# Designing a minibinder against a yippee-like protein

How does a small protein grip a surface that mixes grease with charge? This site on Protein yippee-like, from Micromonas, offers leucines and aromatic rings beside acidic and basic side chains, along with exposed backbone. A binder must cover the hydrophobic parts without depriving polar groups of partners.

Target: MPPHVGRESAANPQPLRGLERPVMSSPSASSKLTGNRIYSCSFCRNHNAYHDDIISKAFQGRHGRAFLFNDVCNITLGGKEDRLLMTGLHTVRDVFCASCSSLLGWKYDFAYEQSQKYKEGKFIVEKAMVLHEGGW

Starting binder: LEERVRRVARRIVSAARVGPAAKTEEARARIIAKLADIVVRVVANQDPEFRRRATPEQLAELRRRAAELLRERLERNGWEVVLDGAQ

Folding the sequences together gives this model.
């Protein structure tokens, strides 16, 4: 199964996200992120998301606090499944780190509740599954 | 409408997180109330004309019917449904 980040990100002309490039001393990743405030996989340090892509920090996942992201990278997607969440019925796919296959969260493919439609196409990442890369 | 409600109720129960069976009527009623609200919303969203035109009384009747169908299913199939805290 190919990584998700591919073609949806291909039209992004944005260069660096910050003034200072991150130190790249240790990550073993398929695509390294540049710029400030990167989240990395807590298991393998692969780069998975920018802090600036957070839509909300006020989500609850299955293992504690979770962040809703507009986009993530260096991940693979599981199969579609219906899941009855606290906020209603959704169709989701699990999100795995592309490097180590750790489960990071899920992608909302469809929300059956009108009030929840803003989540469609967005990603939940469990806070416990990621680190602030570089300690920020 | 009746067959759609039955289908959605079945789908909702199947999508719910599996956990320890509810034992008290208080716990079972909470599960039914929550699931019935969800069934009504899914049914209404599948039919935009119904959603636009339904009166509060029609929605309340739909919710009562959903609750009945959900209870029948859980009594037959077991109460191993828990309300998921994930958003």
């Amino acid at each position: 199964m190919p990584p998700h980040v591919g073609r949806e990100s291909a039209a992004n002309p944005q260069p660096l996200r910050g003034l200072e490039r991150p130190v790249m001393s240790s990550p073993s990743a398929s695509s390294k992120l540049t710029g400030n405030r990167i989240y990395s996989c807590s298991f393998c340090r692969n780069h998975n998301a920018y802090h600036d892509d957070i839509i909300s920090k006020a989500f609850q996942g299955r293992h504690g606090r979770a962040f809703l992201f507009n986009d993530v990278c260096n991940i693979t997607l599981g199969g579609k499944e219906d899941r009855l969440l606290m906020t209603g019925l959704h169709t989701v796919r699990d999100v795995f780190c592309a490097s180590c296959s750790s489960l990071l969260g899920w992608k909302y493919d469809f929300a059956y509740e009108q009030s929840q439609k803003y989540k469609e196409g967005k990603f939940i990442v469990e806070k416990a599954m990621v680190l602030h890369e570089g300690g920020w | 409408l009746e067959e759609r409600v039955r289908r959605v109720a079945r789908r909702i129960v199947s999508a719910a997180r599996v956990g320890p069976a509810a034992k008290t009527e208080e716990a079972r009623a909470r599960i039914i109330a929550k699931l019935a609200d969800i069934v009504v919303r899914v049914v209404a969203n599948q039919d935009p004309e119904f959603r636009r035109r339904a009166t509060p009384e029609q929605l309340a009747e739909l919710r009562r019917r959903a609750a009945e169908l959900l209870r029948e299913r859980l009594e037959r199939n077991g109460w191993e449904v828990v309300l998921d805290g994930a958003q």

The 87-residue binder meets the target with two helices and a C-terminal tail. None of these binders has been made or tested; structures and binding effects alike are predictions. Each mutant is built on and compared with the best design so far, called the template.

## K34L and Q87L

Q: Binder Lys34, in helix 2, has no steady target contact. Terminal Gln87 packs on target Phe59, Gln60, Met86 and Thr87, and its side chain hydrogen-bonds to the Gln60 backbone. Evaluate K34L with Q87L: is the predicted binder better, worse or equivalent?

A: Far worse, with no reliable pose. Leucine cannot make glutamine's side-chain hydrogen bond, which may matter, but either mutation could be responsible.

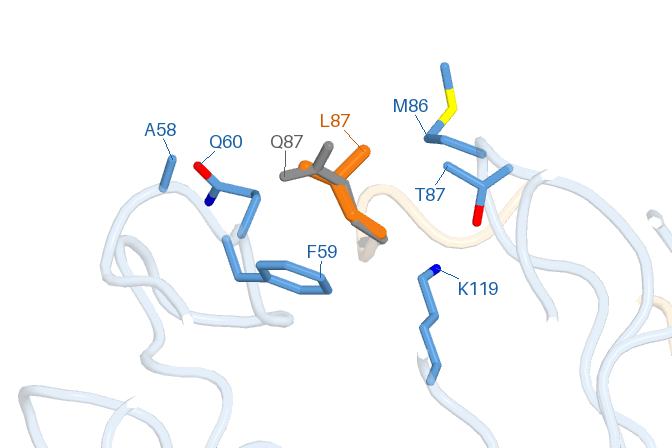
Q87L beside target Phe59, Gln60, Met86 and Thr87, with the old side chain gray, the new one orange and target residues blue. Dashes in these pictures mark polar contacts in a single prediction; some don't hold up in repeat predictions, and the text doesn't count them.

## G85D

Q: Gly85, in the binder's tail, only grazes target Gln60 and Met86. Rate G85D: does it help, hurt or leave predicted binding alone?

A: It hurts badly, and the mutant has no convincing placement. Glycine's faint contacts do not explain so large an effect.

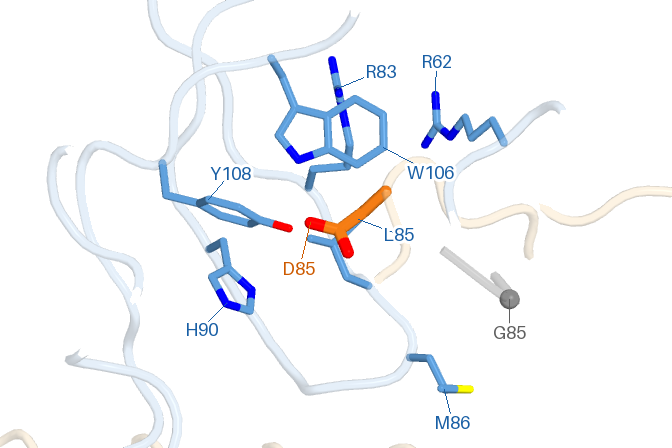
G85D laid onto the template's pose, with target Arg62, Arg83, Leu85 and Met86.

## R11E and A15V

Q: In binder helix 1, Arg11 forms a salt bridge with target Asp82, and both packs on and hydrogen-bonds to Tyr112. Ala15 lies against target Asp82 and Arg83, pairing its backbone with Leu84. Does the R11E, A15V mutant gain or lose predicted affinity?

A: It loses a great deal, and its pose is uncertain. Glutamate might repel Asp82, or branched valine might crowd the backbone pairing; this mutant cannot separate the two.

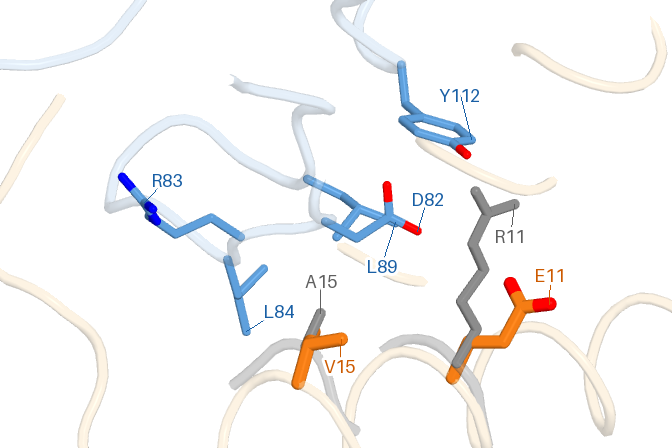
R11E and A15V with target Asp82, Arg83, Leu84, Leu89 and Tyr112.

## R17F and Q87K

Q: Binder Arg17, in the loop after helix 1, sits near the like charge of target Arg62. Gln87 packs and hydrogen-bonds at target Gln60. Is the binder predicted to improve with R17F and Q87K?

A: It appears not; binding worsens sharply, and no trustworthy pose emerges. Any relief from repulsion may be outweighed by placing lysine near target Lys119, though neither mutation is isolated.

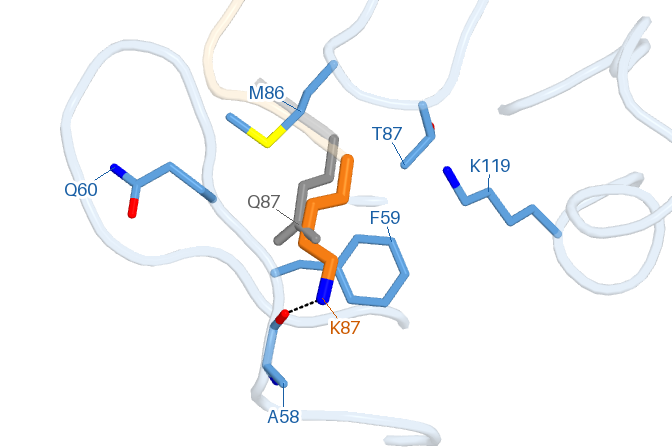
Q87K with target Phe59, Gln60, Thr87 and Lys119.

## R11L

Q: Binder Arg11 holds its salt bridge to target Asp82 and its hydrogen bond to Tyr112. Evaluate R11L alone: better, worse or equivalent in the prediction?

A: Better, and this mutant becomes the template. Leu11 packs on target Asp82, Leu89 and Tyr112, while binder Ile12 gives up its packing on Leu89. Covering this largely hydrophobic patch seems worth more than the polar bonds, plausibly because water competes for exposed charges.

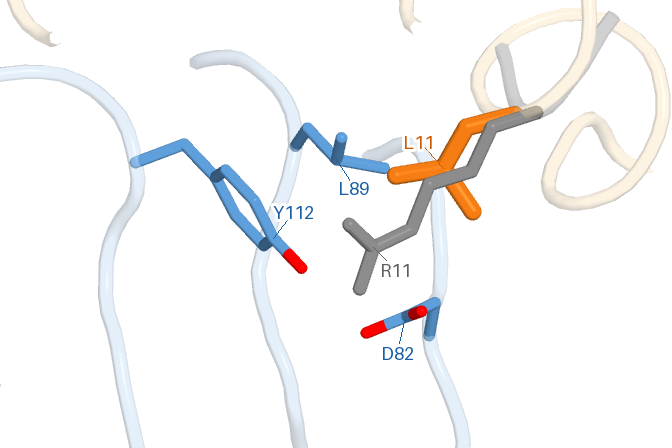
R11L with target Asp82, Leu89 and Tyr112.

## A86G

Q: In the binder's tail, Ala86 packs on target Gly61 and Trp106 and makes a backbone hydrogen bond with Met86. Rate A86G: helpful, harmful or neutral for modelled binding?

A: Harmful. Gly86 keeps the backbone bond but loses the packing. The methyl group probably fills a small space against the tryptophan, and glycine may also loosen the tail.

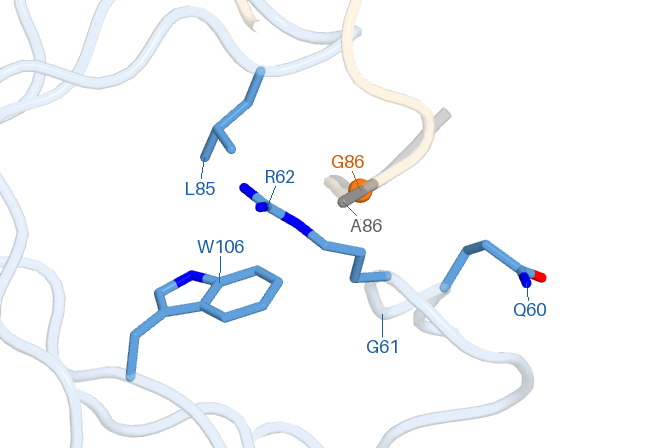
A86G with target Gly61, Arg62 and Trp106.

## L35S

Q: Leu35, in binder helix 2, just brushes target Leu84. Tell me whether L35S is expected to gain or lose affinity.

A: It loses heavily, with no dependable pose. So light a contact hardly accounts for that. Leucine may support the binder's own fold, which small, polar serine would do poorly.

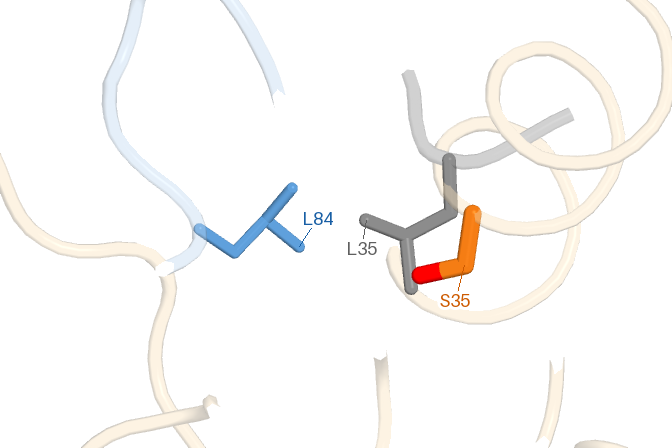
L35S with target Leu84.

## A86E

Q: Binder Ala86 rests its methyl group against target Gly61 and Trp106. Does A86E improve the predicted binder?

A: It appears not; binding is much worse. Glu86 still touches Trp106, but the pose shifts. Binder residues 84 and 86 lose their backbone bonds to target Met86, while Gln87 loses its packing on target Phe59 and its backbone pairing with Gln60. A long, charged side chain apparently displaces the tail.

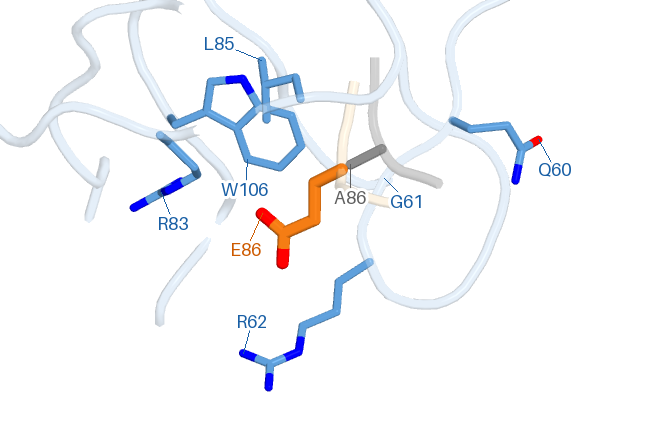
A86E with target Gln60, Gly61, Arg62 and Trp106.

## N45G

Q: Asn45, in binder helix 2, hydrogen-bonds to the backbone of target Tyr112. Evaluate N45G: a better, worse or equivalent binder, as computed?

A: Better, so N45G joins R11L in the template. Gly45 makes no steady target contact, and the contacts do not explain the gain. Evidently the hydrogen bond is dispensable.

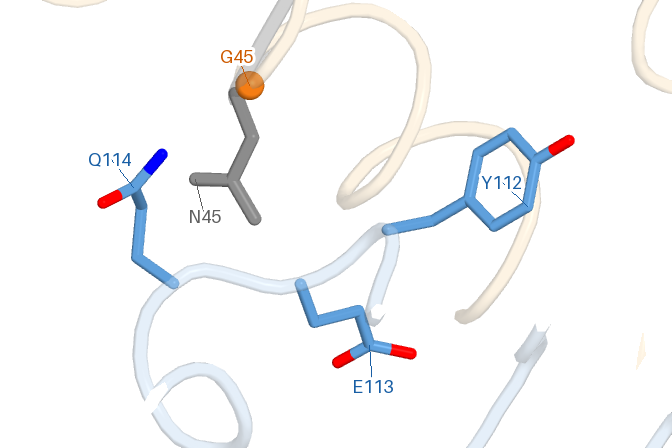
N45G with target Tyr112, Glu113 and Gln114.

## D84A

Q: Asp84, in the binder's tail, forms a salt bridge with target Arg62. Rate D84A for predicted binding: helps, hurts or neutral?

A: Hurts. Ala84 makes a backbone hydrogen bond with target Met86, and binder Arg17 no longer sits close to Arg62, but the salt bridge is gone. That charge pair probably helps fasten the tail.

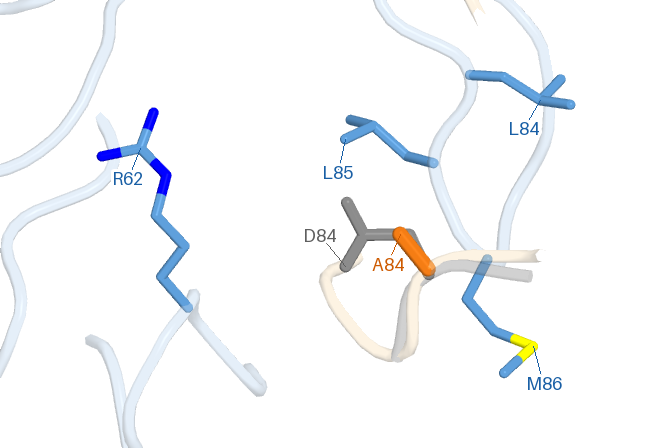
D84A with target Arg62, Leu84, Leu85 and Met86.

## G85N

Q: Binder Gly85 makes only glancing contact with target Gln60 and Met86. Does G85N gain or lose modelled affinity?

A: Neither; it is about the same, and the template keeps glycine. Asn85 skims those residues and target Gly61. The position can evidently hold a side chain, so size alone is unlikely to explain the aspartate result.

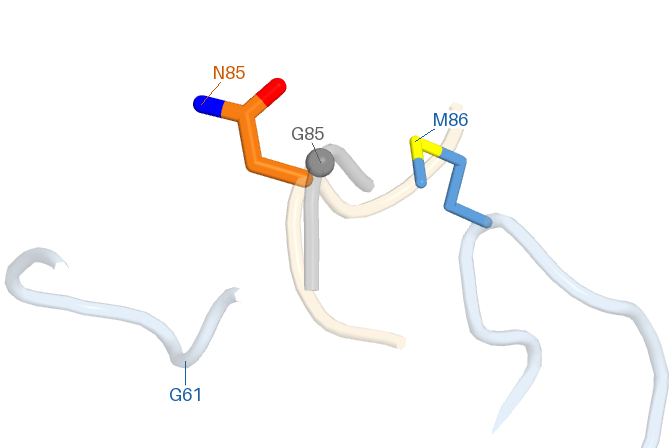
G85N with target Gly61 and Met86.

## V42P and D84G

Q: Val42, in binder helix 2, packs on target Tyr112, and binder Asp84 pairs with target Arg62. Are V42P and D84G predicted to improve the binder?

A: It appears not; binding falls steeply and the pose cannot be trusted. Proline tends to break helices, and glycine cannot form the salt bridge. Both could contribute.

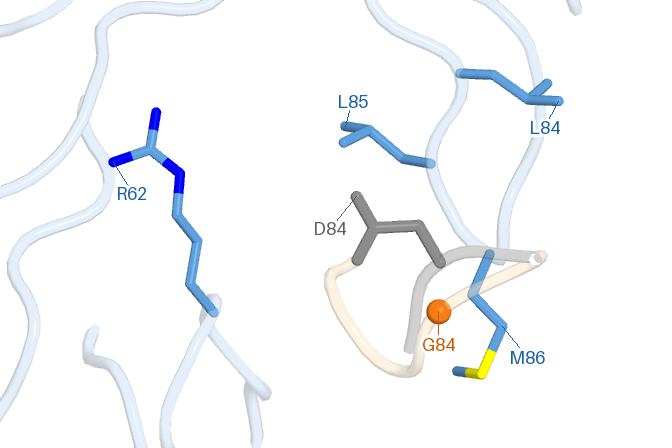
D84G with target Arg62, Leu84, Leu85 and Met86.

## I12F and R17I

Q: In this template, Ile12 of binder helix 1 packs on target Leu84 and Leu89, and binder Arg17 lies near target Arg62. Evaluate I12F with R17I: is predicted binding better, worse or equivalent?

A: Far worse, with no settled placement. Phenylalanine may be too bulky beside the leucines. However, both mutants that replace Arg17 with a hydrophobic residue fare badly, so that change remains a suspect too.

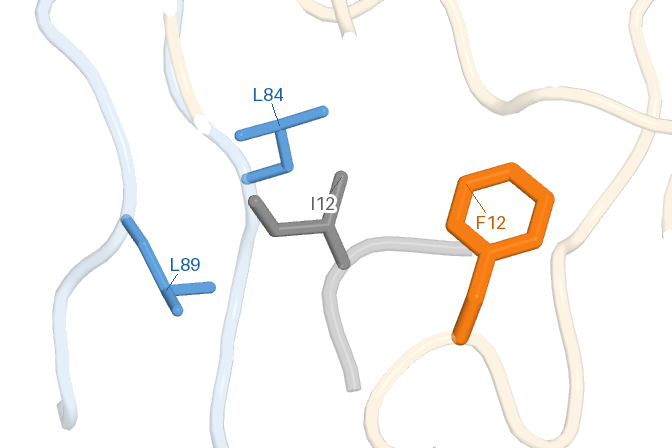
I12F laid onto the template's pose, with target Leu84 and Leu89.

## G45E and A86Y

Q: Binder Gly45 has no steady target contact, while Ala86 sits against target Gly61 and Trp106. Rate G45E with A86Y: do they help, hurt or make no difference to computed binding?

A: They hurt greatly. Glu45 grazes target Tyr112 and Gln114. Tyr86 keeps alanine's contacts and adds target Arg62, but binder Asp84 loses its salt bridge to that arginine. The ring may be intruding on the charge pair, although Glu45 could share the blame.

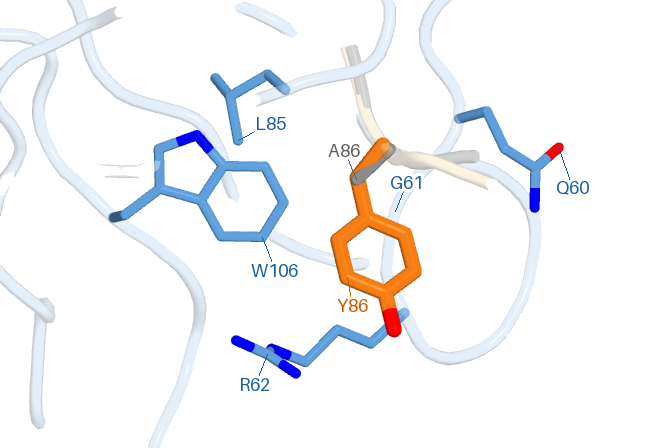
A86Y with target Gly61, Arg62 and Trp106.

## I12V and G85E

Q: Binder Ile12 packs on target Leu84 and Leu89, and Gly85 brushes target Gln60 and Met86. Tell me whether predicted affinity rises or falls with I12V and G85E.

A: It rises, and both mutations enter the template. Val12 touches the leucines only lightly, and Glu85 is as peripheral as glycine was. The contacts do not explain the gain, and neither mutation can claim it alone. Negative charge is evidently tolerable at position 85 in this setting, despite the aspartate result.

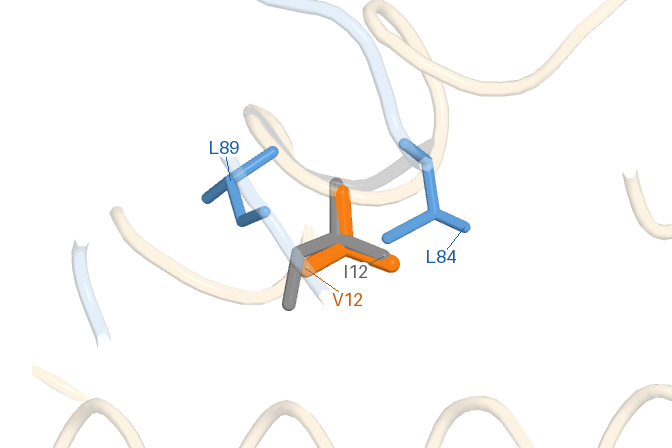
I12V with target Leu84 and Leu89.

## D84A and A86G

Q: Binder Asp84 pairs with target Arg62, Ala86 packs on target Gly61 and Trp106, and both backbones bond to target Met86. Is the modelled binder improved by D84A with A86G?

A: It appears not; binding worsens. Ala84 now bonds to the backbone of target Leu84 and packs on Leu85, while Gly86 keeps only its backbone bond. Binder Leu83 gains packing on target Leu84 as binder Ala16 loses it, and Gln87 loses its packing on target Met86. The rearrangement seems not to repay the missing salt bridge and methyl group.

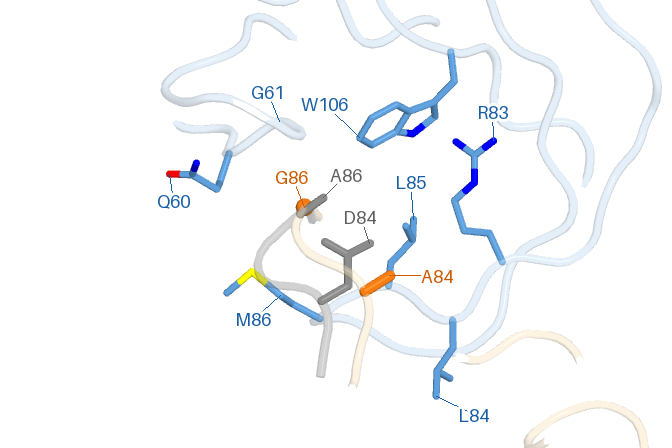
D84A and A86G with target Gly61, Leu84, Leu85, Met86 and Trp106.

## V43I and A86G

Q: Val43, in binder helix 2, has no steady target contact, and Ala86 packs on target Gly61 and Trp106. Evaluate V43I with A86G: better, worse or equivalent, by prediction?

A: Far worse. Ile43 makes no steady contact either, and Gly86 retains only its backbone bond. Binder Val42, Leu83 and Asp84 gain packing on target Leu89, Leu84 and Leu85, respectively, to no net benefit. The lost methyl group probably contributes, as before, but the contacts do not explain the size of the drop.

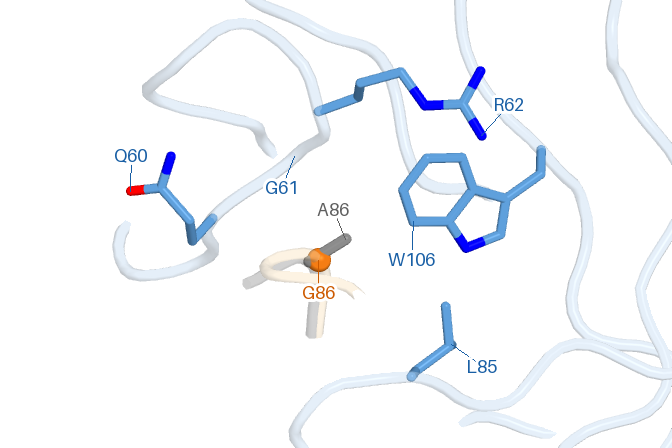
A86G with target Gly61, Arg62 and Trp106.

## What this target wants

The best design carries R11L, I12V, N45G and G85E. It is predicted to bind far better than the starting binder, with a confidently modelled interface.

Final binder: LEERVRRVARLVVSAARVGPAAKTEEARARIIAKLADIVVRVVAGQDPEFRRRATPEQLAELRRRAAELLRERLERNGWEVVLDEAQ

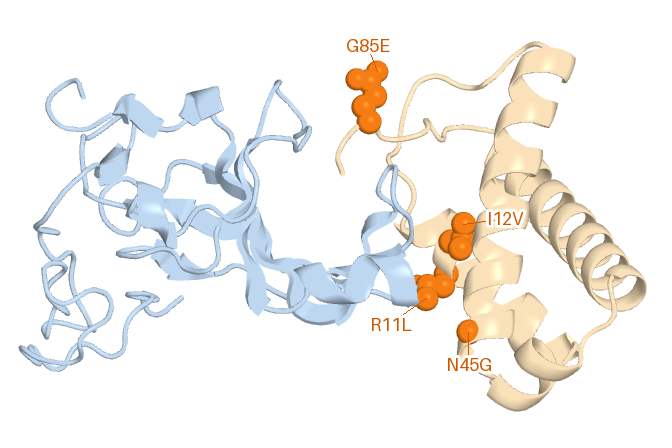
The whole final complex, with the target pale blue, the binder pale orange and side chains that differ from the start as orange spheres.

On the helices, the predictions favor hydrophobic coverage, particularly leucine at binder position 11 against target Leu89 and Tyr112. Binder Ala15 pairs its backbone with target Leu84, on which Ala16 and Ile38 pack. Binder Val42 covers target Tyr112, and Arg41 forms a salt bridge with target Glu113. Position 45 does better as glycine than as asparagine.

In the binder's tail, the predictions favor aspartate at 84 to meet target Arg62, and alanine at 86 to fit against target Trp106, with both backbones bonded to target Met86. Glutamine at 87 supplies packing and hydrogen bonds around target Gln60, though it is never varied alone. Binder Val12 and Glu85 are supported only as a pair.

The predictions argue against removing the charge at binder position 84, shrinking or enlarging Ala86, and introducing aspartate at 85 or serine at 35. More tentatively, they discourage proline in helix 2, a bulky ring at 12 and hydrophobic replacements for Arg17, each seen only alongside another mutation.